# Fitting a minibinder to an Acinetobacter PIN domain

How does a small protein grip a surface that is part grease and part exposed backbone? Nonpolar side chains need a close fit, while backbone groups need well-aimed hydrogen bonds to replace the water they give up. The target here, the PIN domain nuclease of an Acinetobacter toxin-antitoxin system, posed both problems.

Target sequence: MRILIDTHILLWALHAPEKLSEKQIHALENSANQIFVSSISIAELMIKCSIGKLQIDGNLLDFVQQLGFEYLDYNAQSAMGLKDLPFIHRDPFDRMLITQANYHHCILMSNDEVIQRYDCKVF

Starting binder, 86 residues: SINEPLARRRRLRARTLAELARARVEGTSADEVYRALGTTPEEVGLADSEFELVDRMYETMRRRIAAGEGDLEANVRRLYRKYRVN

In silico complex, binder last:
Amino acid sequence: MRILIDTHILLWALHAPEKLSEKQIHALENSANQIFVSSISIAELMIKCSIGKLQIDGNLLDFVQQLGFEYLDYNAQSAMGLKDLPFIHRDPFDRMLITQANYHHCILMSNDEVIQRYDCKVF
Amino acid sequence: SINEPLARRRRLRARTLAELARARVEGTSADEVYRALGTTPEEVGLADSEFELVDRMYETMRRRIAAGEGDLEANVRRLYRKYRVN
């Protein structure tokens, strides 16, 4: 499977694995799966750091690499998908992740129930 | 710091796949692979999709070697890089 993880799943994989379900842990460990981390999630985390709501000691990109995950940059083609994406909820980061997952043919891993209402493959 | 158990388990699984594919090319047993890695099939617990990946790794290596695209060691190193074993 090609799996794009959301920002919460990334944080839990990094530092709070007990919050991941057993099914999520098994999927993240399975070496036949490609696990992608979006540049949108990196931006969200860096914004939280800049306003004092989060502290990450060290280089986040190195941590992603140590987990064996791959980066996906949010490209213009993914962004074009926002035009026709239904406005079901207002989180711009989640909406961008949905368009990225669709463009790259990824399954989106998230615990957010609202994402399940979109035309998107959800883990 | 980071979730080292998750990172270690993912790397061990990836290394196990690459070494199982190598063993199939060399004609050595899966038991020898697990012994050399210091683990057991039960401890690693590979999924069916991972065994299918070993099949594809083996077929790719066999084809590449036959086409003169590196020897066995070069192709195993290619797998280690692709699956971020180290």

All structures and binding effects described here were computed, and experiments would be needed to confirm them.

The binder's N-terminus and first helix lay across a largely nonpolar patch around target Leu14, Phe63 and Leu67. Its first and third helices met a polar stretch running from target Glu29 to Asn33. Each mutant was made from the best design so far and replaced it only if predicted to bind better.

## Asn3Leu

Binder Asn3, in the N-terminal loop, hydrogen-bonded to the backbone of target Ala13 and Leu14 and rested against Leu14 and Pro17. With leucine there, the predicted strength of binding persisted. Leu3 made no lasting contact, and binder Ile2 left target Phe63, so these interactions seemed dispensable.

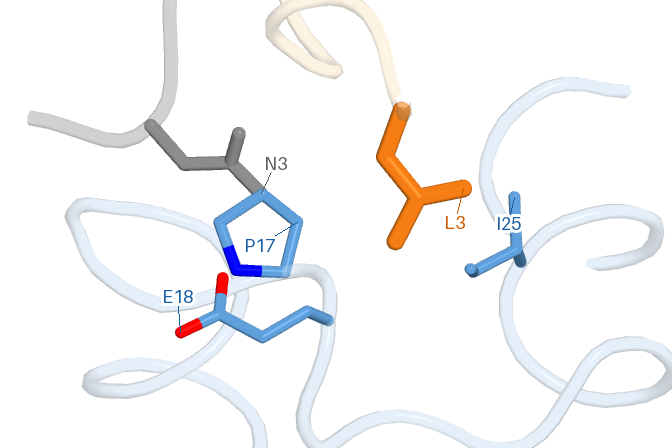
Asn3Leu near target Pro17, Glu18 and Ile25, with the old side chain in gray, the new in orange and target residues in blue. Here and below, any dashes link polar atoms that lie close in one sampled model; the text goes by what most predictions agree on, which may be fewer bonds.

## Ser49Val

Ser49, in the binder's third helix, hydrogen-bonded to target Asn30. Modeling suggested that, upon Ser49Val, the binder lost much of its affinity. No reliable bound arrangement emerged. Valine has no hydroxyl and adds branched bulk, either of which could have hurt beside this polar loop.

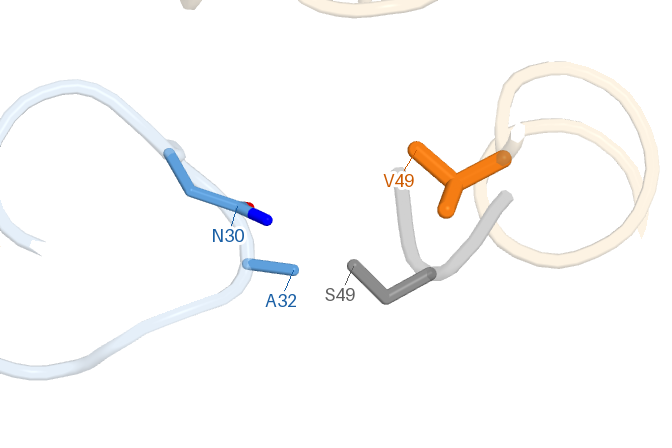
Ser49Val beside target Asn30 and Ala32.

## Leu6His

Leu6, in the binder's first helix, nestled against target Ala13, Glu29 and Leu67. Benchmarked against the best design so far, Leu6His ranked far lower for predicted binding. Its placement on the target was uncertain. A flat, polar ring was probably a poor substitute for leucine in these mostly greasy surroundings.

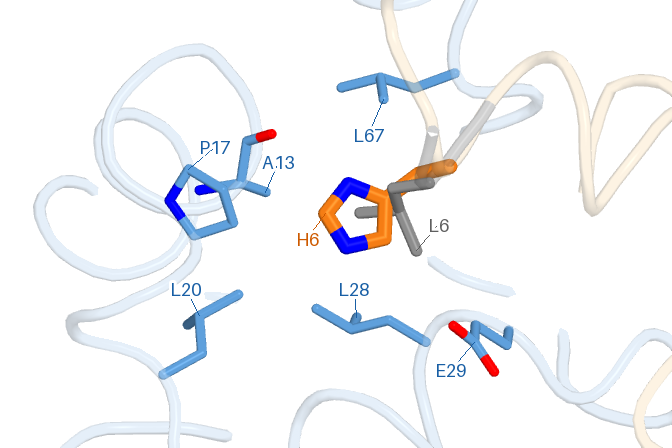
Leu6His among target Ala13, Leu28, Glu29 and Leu67.

## Asn3Asp

Aspartate kept the shape of binder Asn3, which bonded to the backbone of target Ala13 and Leu14, but added a negative charge. The mutant was expected to bind far worse, and the complex could not be modeled with confidence. Since leucine had been tolerated, losing the amide was an unlikely cause. More plausibly, the charge was unwelcome near backbone carbonyls and nonpolar side chains.

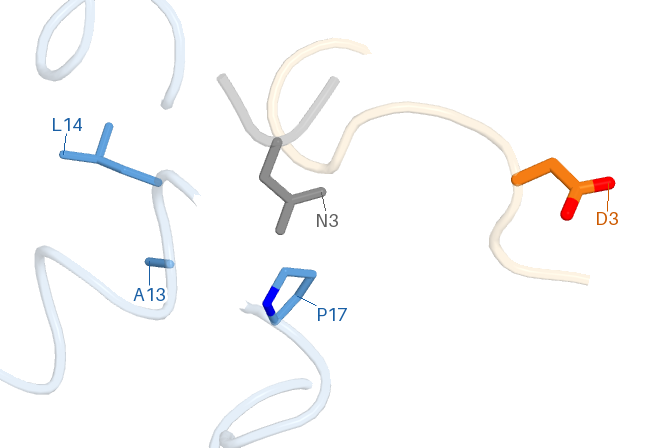
Asn3Asp near target Ala13, Leu14 and Pro17.

## Leu17Val

Binder Leu17, farther along the first helix, only grazed target Ser31. For the Leu17Val mutant, the predicted strength of binding grew, and the substitution was kept. Valine also just brushed Ser31, but binder Glu50 gained a hydrogen bond to that serine, while binder Leu6 drew away from target Glu29 and Leu67. The smaller side chain may have let the helices settle differently, though its own contacts did not explain the gain.

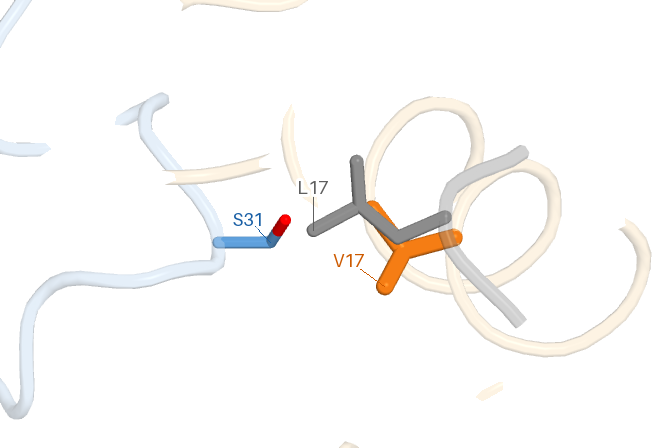
Leu17Val beside target Ser31.

## Arg10His

From the first helix, binder Arg10 hydrogen-bonded to the backbone of target Leu28, Asn30, Asn33 and Leu67 and lay against Glu29 and Phe69. Modeling suggested that histidine here cost a great deal of affinity. The mutant had no convincing docked position. Histidine likely lacked both the reach and the fan of hydrogen-bond donors with which arginine tied these segments together.

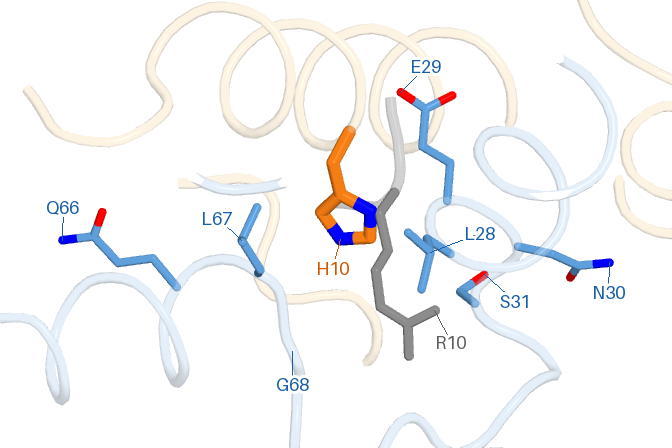
Arg10His near target Leu28, Glu29, Asn30 and Leu67.

## Ala47Tyr

Ala47, in a binder loop just before the third helix, hardly reached target Asn30. Against the best design so far, Ala47Tyr ranked higher for predicted binding and was carried forward.

Tyrosine lay against target His26 and Asn30 and hydrogen-bonded to Glu29, suggesting that a large ring with a polar tip could use surface beyond alanine's reach. Binder Leu6 also regained target Glu29 and Leu67. Binder Arg13 traded its bond to the Glu29 backbone for a salt bridge, while binder Arg9 stopped pressing against that glutamate.

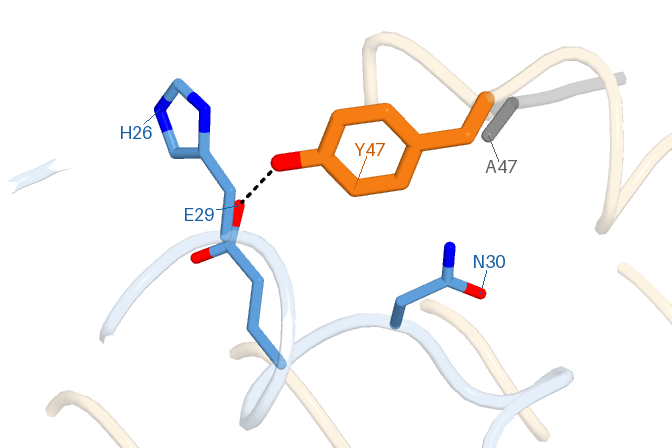
Ala47Tyr with target His26, Glu29 and Asn30.

## Arg84Lys

Near the binder's C-terminus, Arg84 leaned on target Gly68. The lysine mutant was expected to bind about equally well. Lys84 made the same contact, so either long, positive side chain apparently served.

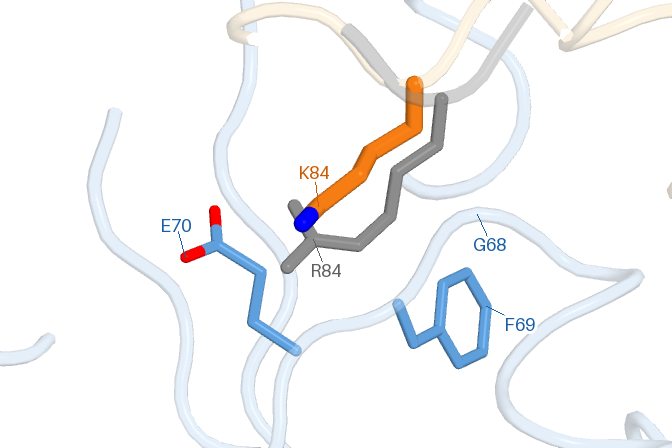
Arg84Lys beside target Gly68, Phe69 and Glu70.

## Ile2Leu

Binder Ile2, in the N-terminal loop, now rested on target Gln66. For Ile2Leu, the predicted strength of binding held steady. Leucine touched target Leu14 and Phe63 instead, while binder Arg10 lost its bond to the target Leu67 backbone. These changes may have offset each other.

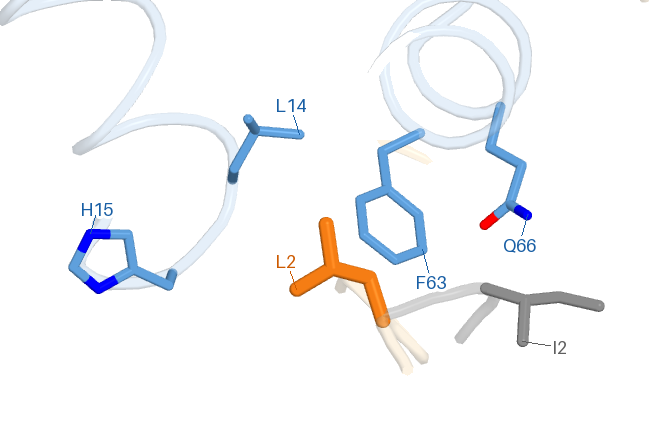
Ile2Leu near target Leu14, Phe63 and Gln66.

## Ile2Thr

Threonine offered a smaller, more polar replacement for binder Ile2 beside target Gln66. Modeling suggested that the binder retained its affinity. Thr2 found no consistent partner, implying that isoleucine's contact had contributed little.

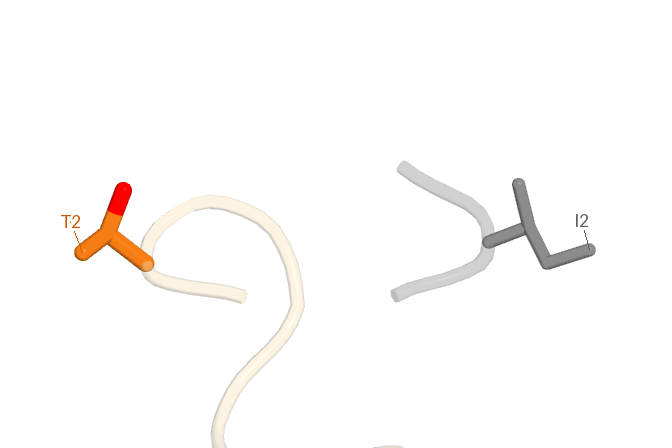
Ile2Thr, with no target residue close enough to be drawn.

## Leu6Phe

Binder Leu6, by now touching target Ala13, Leu28, Glu29 and Leu67, was changed to phenylalanine. Compared with the best design so far, the mutant ranked lower for predicted binding. The ring kept Leu28 and Leu67 but lost Ala13 and Glu29. Taken with the histidine result, this suggested that the spot favored leucine's shape as well as its greasiness.

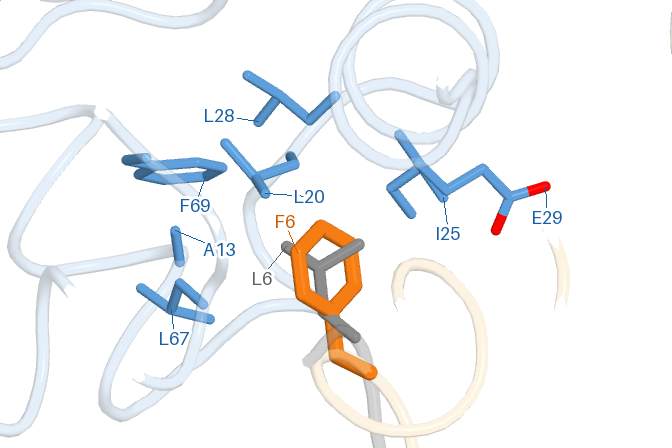
Leu6Phe among target Ala13, Leu28, Glu29 and Leu67.

## Glu4Asn

Glu4, in the binder's N-terminal loop, had no persistent contact with the target. The Glu4Asn mutant was expected to bind better and became the best design so far. Asn4 hydrogen-bonded to the backbone of target Ala13 and Leu14, the original partners of binder Asn3, although binder Arg10 lost its bond to target Leu67. A neutral amide can donate to backbone carbonyls where a carboxylate cannot, and removing the charge may itself have helped.

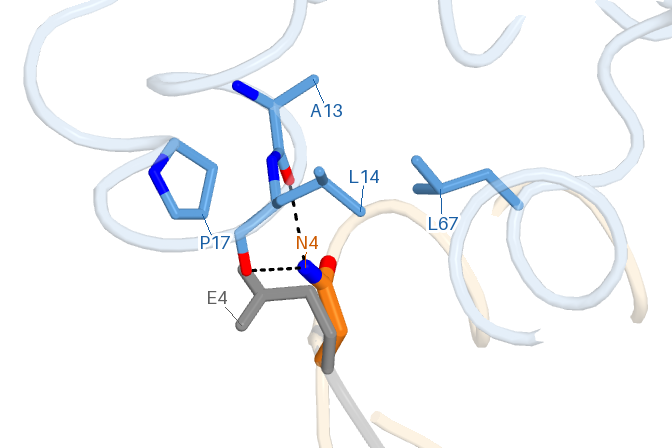
Glu4Asn near target Ala13, Leu14 and Pro17.

## Asn4Arg, Tyr47Phe and Ser49Tyr

Binder Asn4, bonded to the backbone of target Ala13 and Leu14, became arginine. Tyr47, which touched target His26, Glu29 and Asn30 and hydrogen-bonded to Glu29, became phenylalanine. Ser49, bonded to target Asn30, became tyrosine.

The predicted strength of binding shrank sharply, leaving no trustworthy picture of the complex. Each substitution altered a hydrogen-bonding group, and none could be blamed alone, though Ser49Val had already shown that position 49 was sensitive.

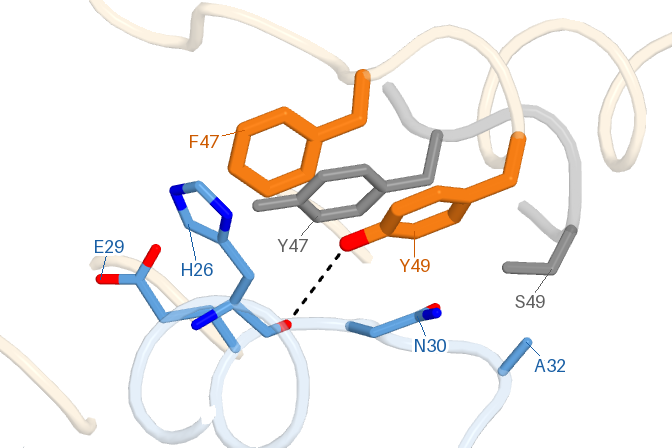
Tyr47Phe and Ser49Tyr near target His26, Glu29, Asn30 and Ala32.

## Ile2Leu, Arg11Lys and Ala18Val

Binder Ile2 now hydrogen-bonded through its backbone to target Gln66. In the first helix, Arg11 bonded to the backbone of that same glutamine, and Ala18 had no regular target contact. Modeling suggested that, with Ile2Leu, Arg11Lys and Ala18Val together, the binder gained affinity. All three were kept.

Leu2 held the backbone bond and settled against target Phe63, Gln66 and Leu67. Lys11 only skimmed Gln66, Val18 stayed off the interface, and binder Arg10 gained a bond to the target Gly68 backbone. Better nonpolar coverage may have helped, but Ile2Leu alone had been neutral in an earlier design, so the credit belonged to the set.

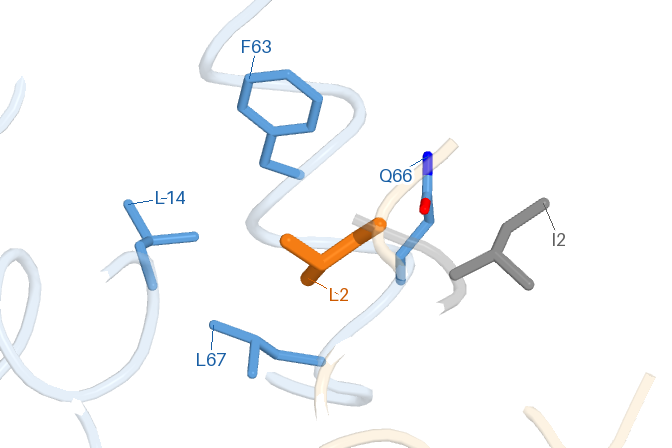
Ile2Leu with target Leu14, Phe63, Gln66 and Leu67.

## Leu2Trp

Binder Leu2, lying against target Phe63, Gln66 and Leu67, was enlarged to tryptophan. Benchmarked against the best design so far, the mutant ranked about equally for predicted binding. Trp2 added target Leu14 to those neighbors but lacked the backbone bond to Gln66. This edge of the site seemed to accept bulk without rewarding it.

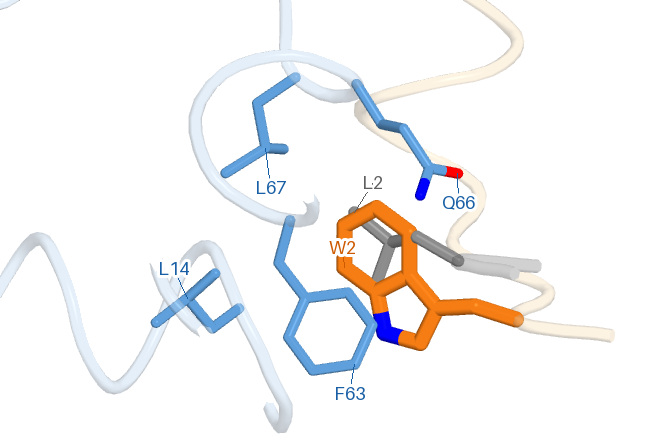
Leu2Trp with target Leu14, Phe63, Gln66 and Leu67.

## Leu53Ile

Leu53, in the binder's third helix, sat against target Ala32. The isoleucine mutant was expected to bind worse. Ile53 still touched Ala32, so the contacts did not explain the loss. Branching closer to the backbone may have suited the helix or the fit less well.

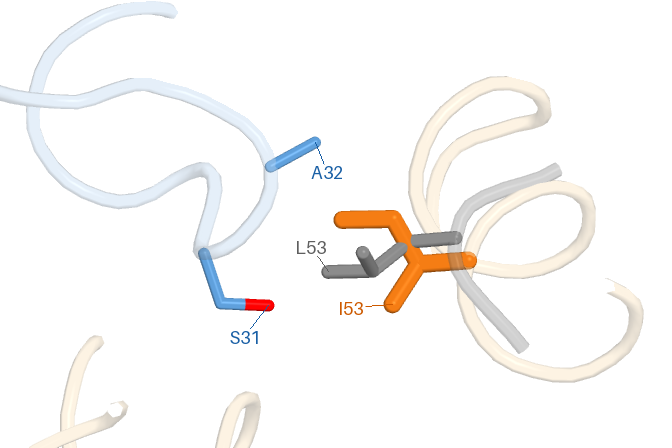
Leu53Ile beside target Ser31 and Ala32.

## Ala7His

Binder Ala7, in the first helix, tucked against target Leu67. For Ala7His, the predicted strength of binding shrank. Histidine instead lay against target Gln66 and bonded to its backbone. Binder Arg13, Ala14 and Glu50 gained contacts around target Glu29 and Ser31, but binder Arg10 lost its bonds to target Asn30 and Asn33. The larger side chain may have nudged the helix, trading valuable interactions for lesser ones.

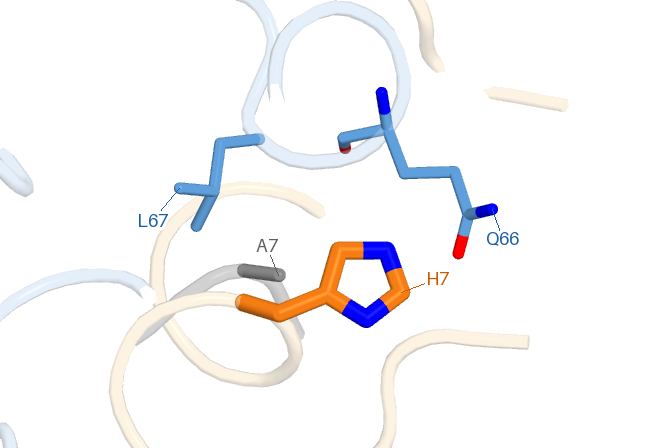
Ala7His beside target Gln66 and Leu67.

## Leu53Trp

Tryptophan put a much larger side chain in place of binder Leu53, next to target Ala32. Modeling suggested that the binder lost affinity. Trp53 touched Ala32 and gained no new partner. As with isoleucine, the contacts left the loss unexplained, though both results hinted at a preference for leucine's shape.

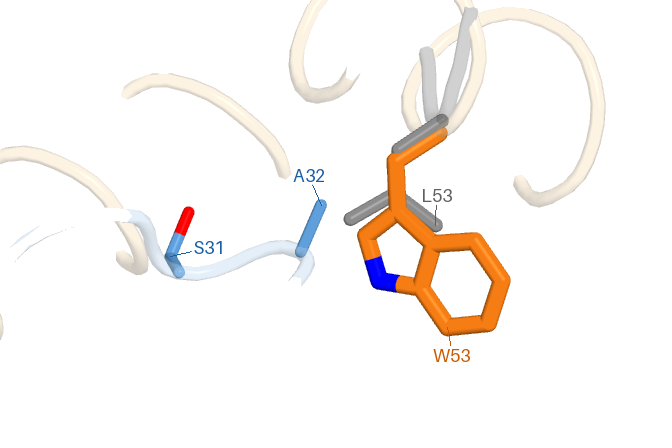
Leu53Trp beside target Ser31 and Ala32.

## Glu50Asp

Glu50, in the binder's third helix, rested on target Asn30 and hydrogen-bonded to both the backbone and side chain of Ser31. Against the best design so far, Glu50Asp ranked far lower for predicted binding.

Aspartate kept only the backbone bond. Binder Arg13, Ala14 and Leu53 picked up contacts around target Glu29 and Ser31, but binder Arg10 lost target Glu29 and Asn30, and binder Pro5 left target Pro17. With the charge unchanged, the shorter reach was the likely cause.

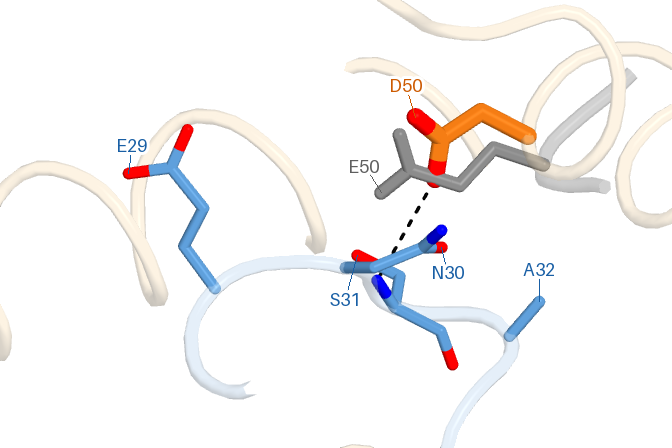
Glu50Asp near target Glu29, Asn30, Ser31 and Ala32.

## What this target wants from a binder

The best design overall carried Ile2Leu, Glu4Asn, Arg11Lys, Leu17Val, Ala18Val and Ala47Tyr. It had a confidently modeled interface and was predicted to bind far better than the starting binder.

Final binder: SLNNPLARRRKLRARTVVELARARVEGTSADEVYRALGTTPEEVGLYDSEFELVDRMYETMRRRIAAGEGDLEANVRRLYRKYRVN

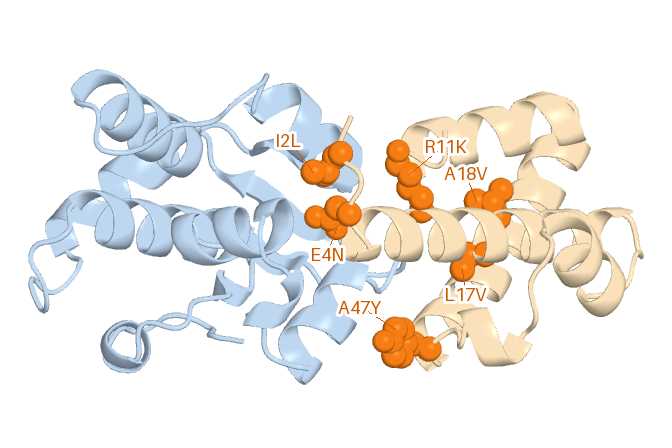
The final complex, with the target in pale blue, the binder in pale orange and side chains that differ from the start as orange spheres.

Along the target's Glu29 to Asn33 stretch, the predictions favored precisely placed polar groups: binder Arg10 reaching the backbone, Ser49 meeting Asn30, and a full-length Glu50 holding Ser31. Binder Tyr47 covered target His26 and Asn30 and bonded to Glu29, which also formed salt bridges with binder Arg9 and Arg13.

On nonpolar surfaces, they favored fit over size: leucine at binder positions 6 and 53, and a small alanine at 7 against target Leu67. A neutral amide at binder position 4 suited the backbone of target Ala13 and Leu14. Valine was preferred to leucine at binder position 17, while position 2 was forgiving and position 84 accepted arginine or lysine.

The predictions argued against negative charge at binder positions 3 and 4, rings at 6, 7 and 53, isoleucine at 53, a larger residue such as valine at 49, and shorter side chains at 10 and 50.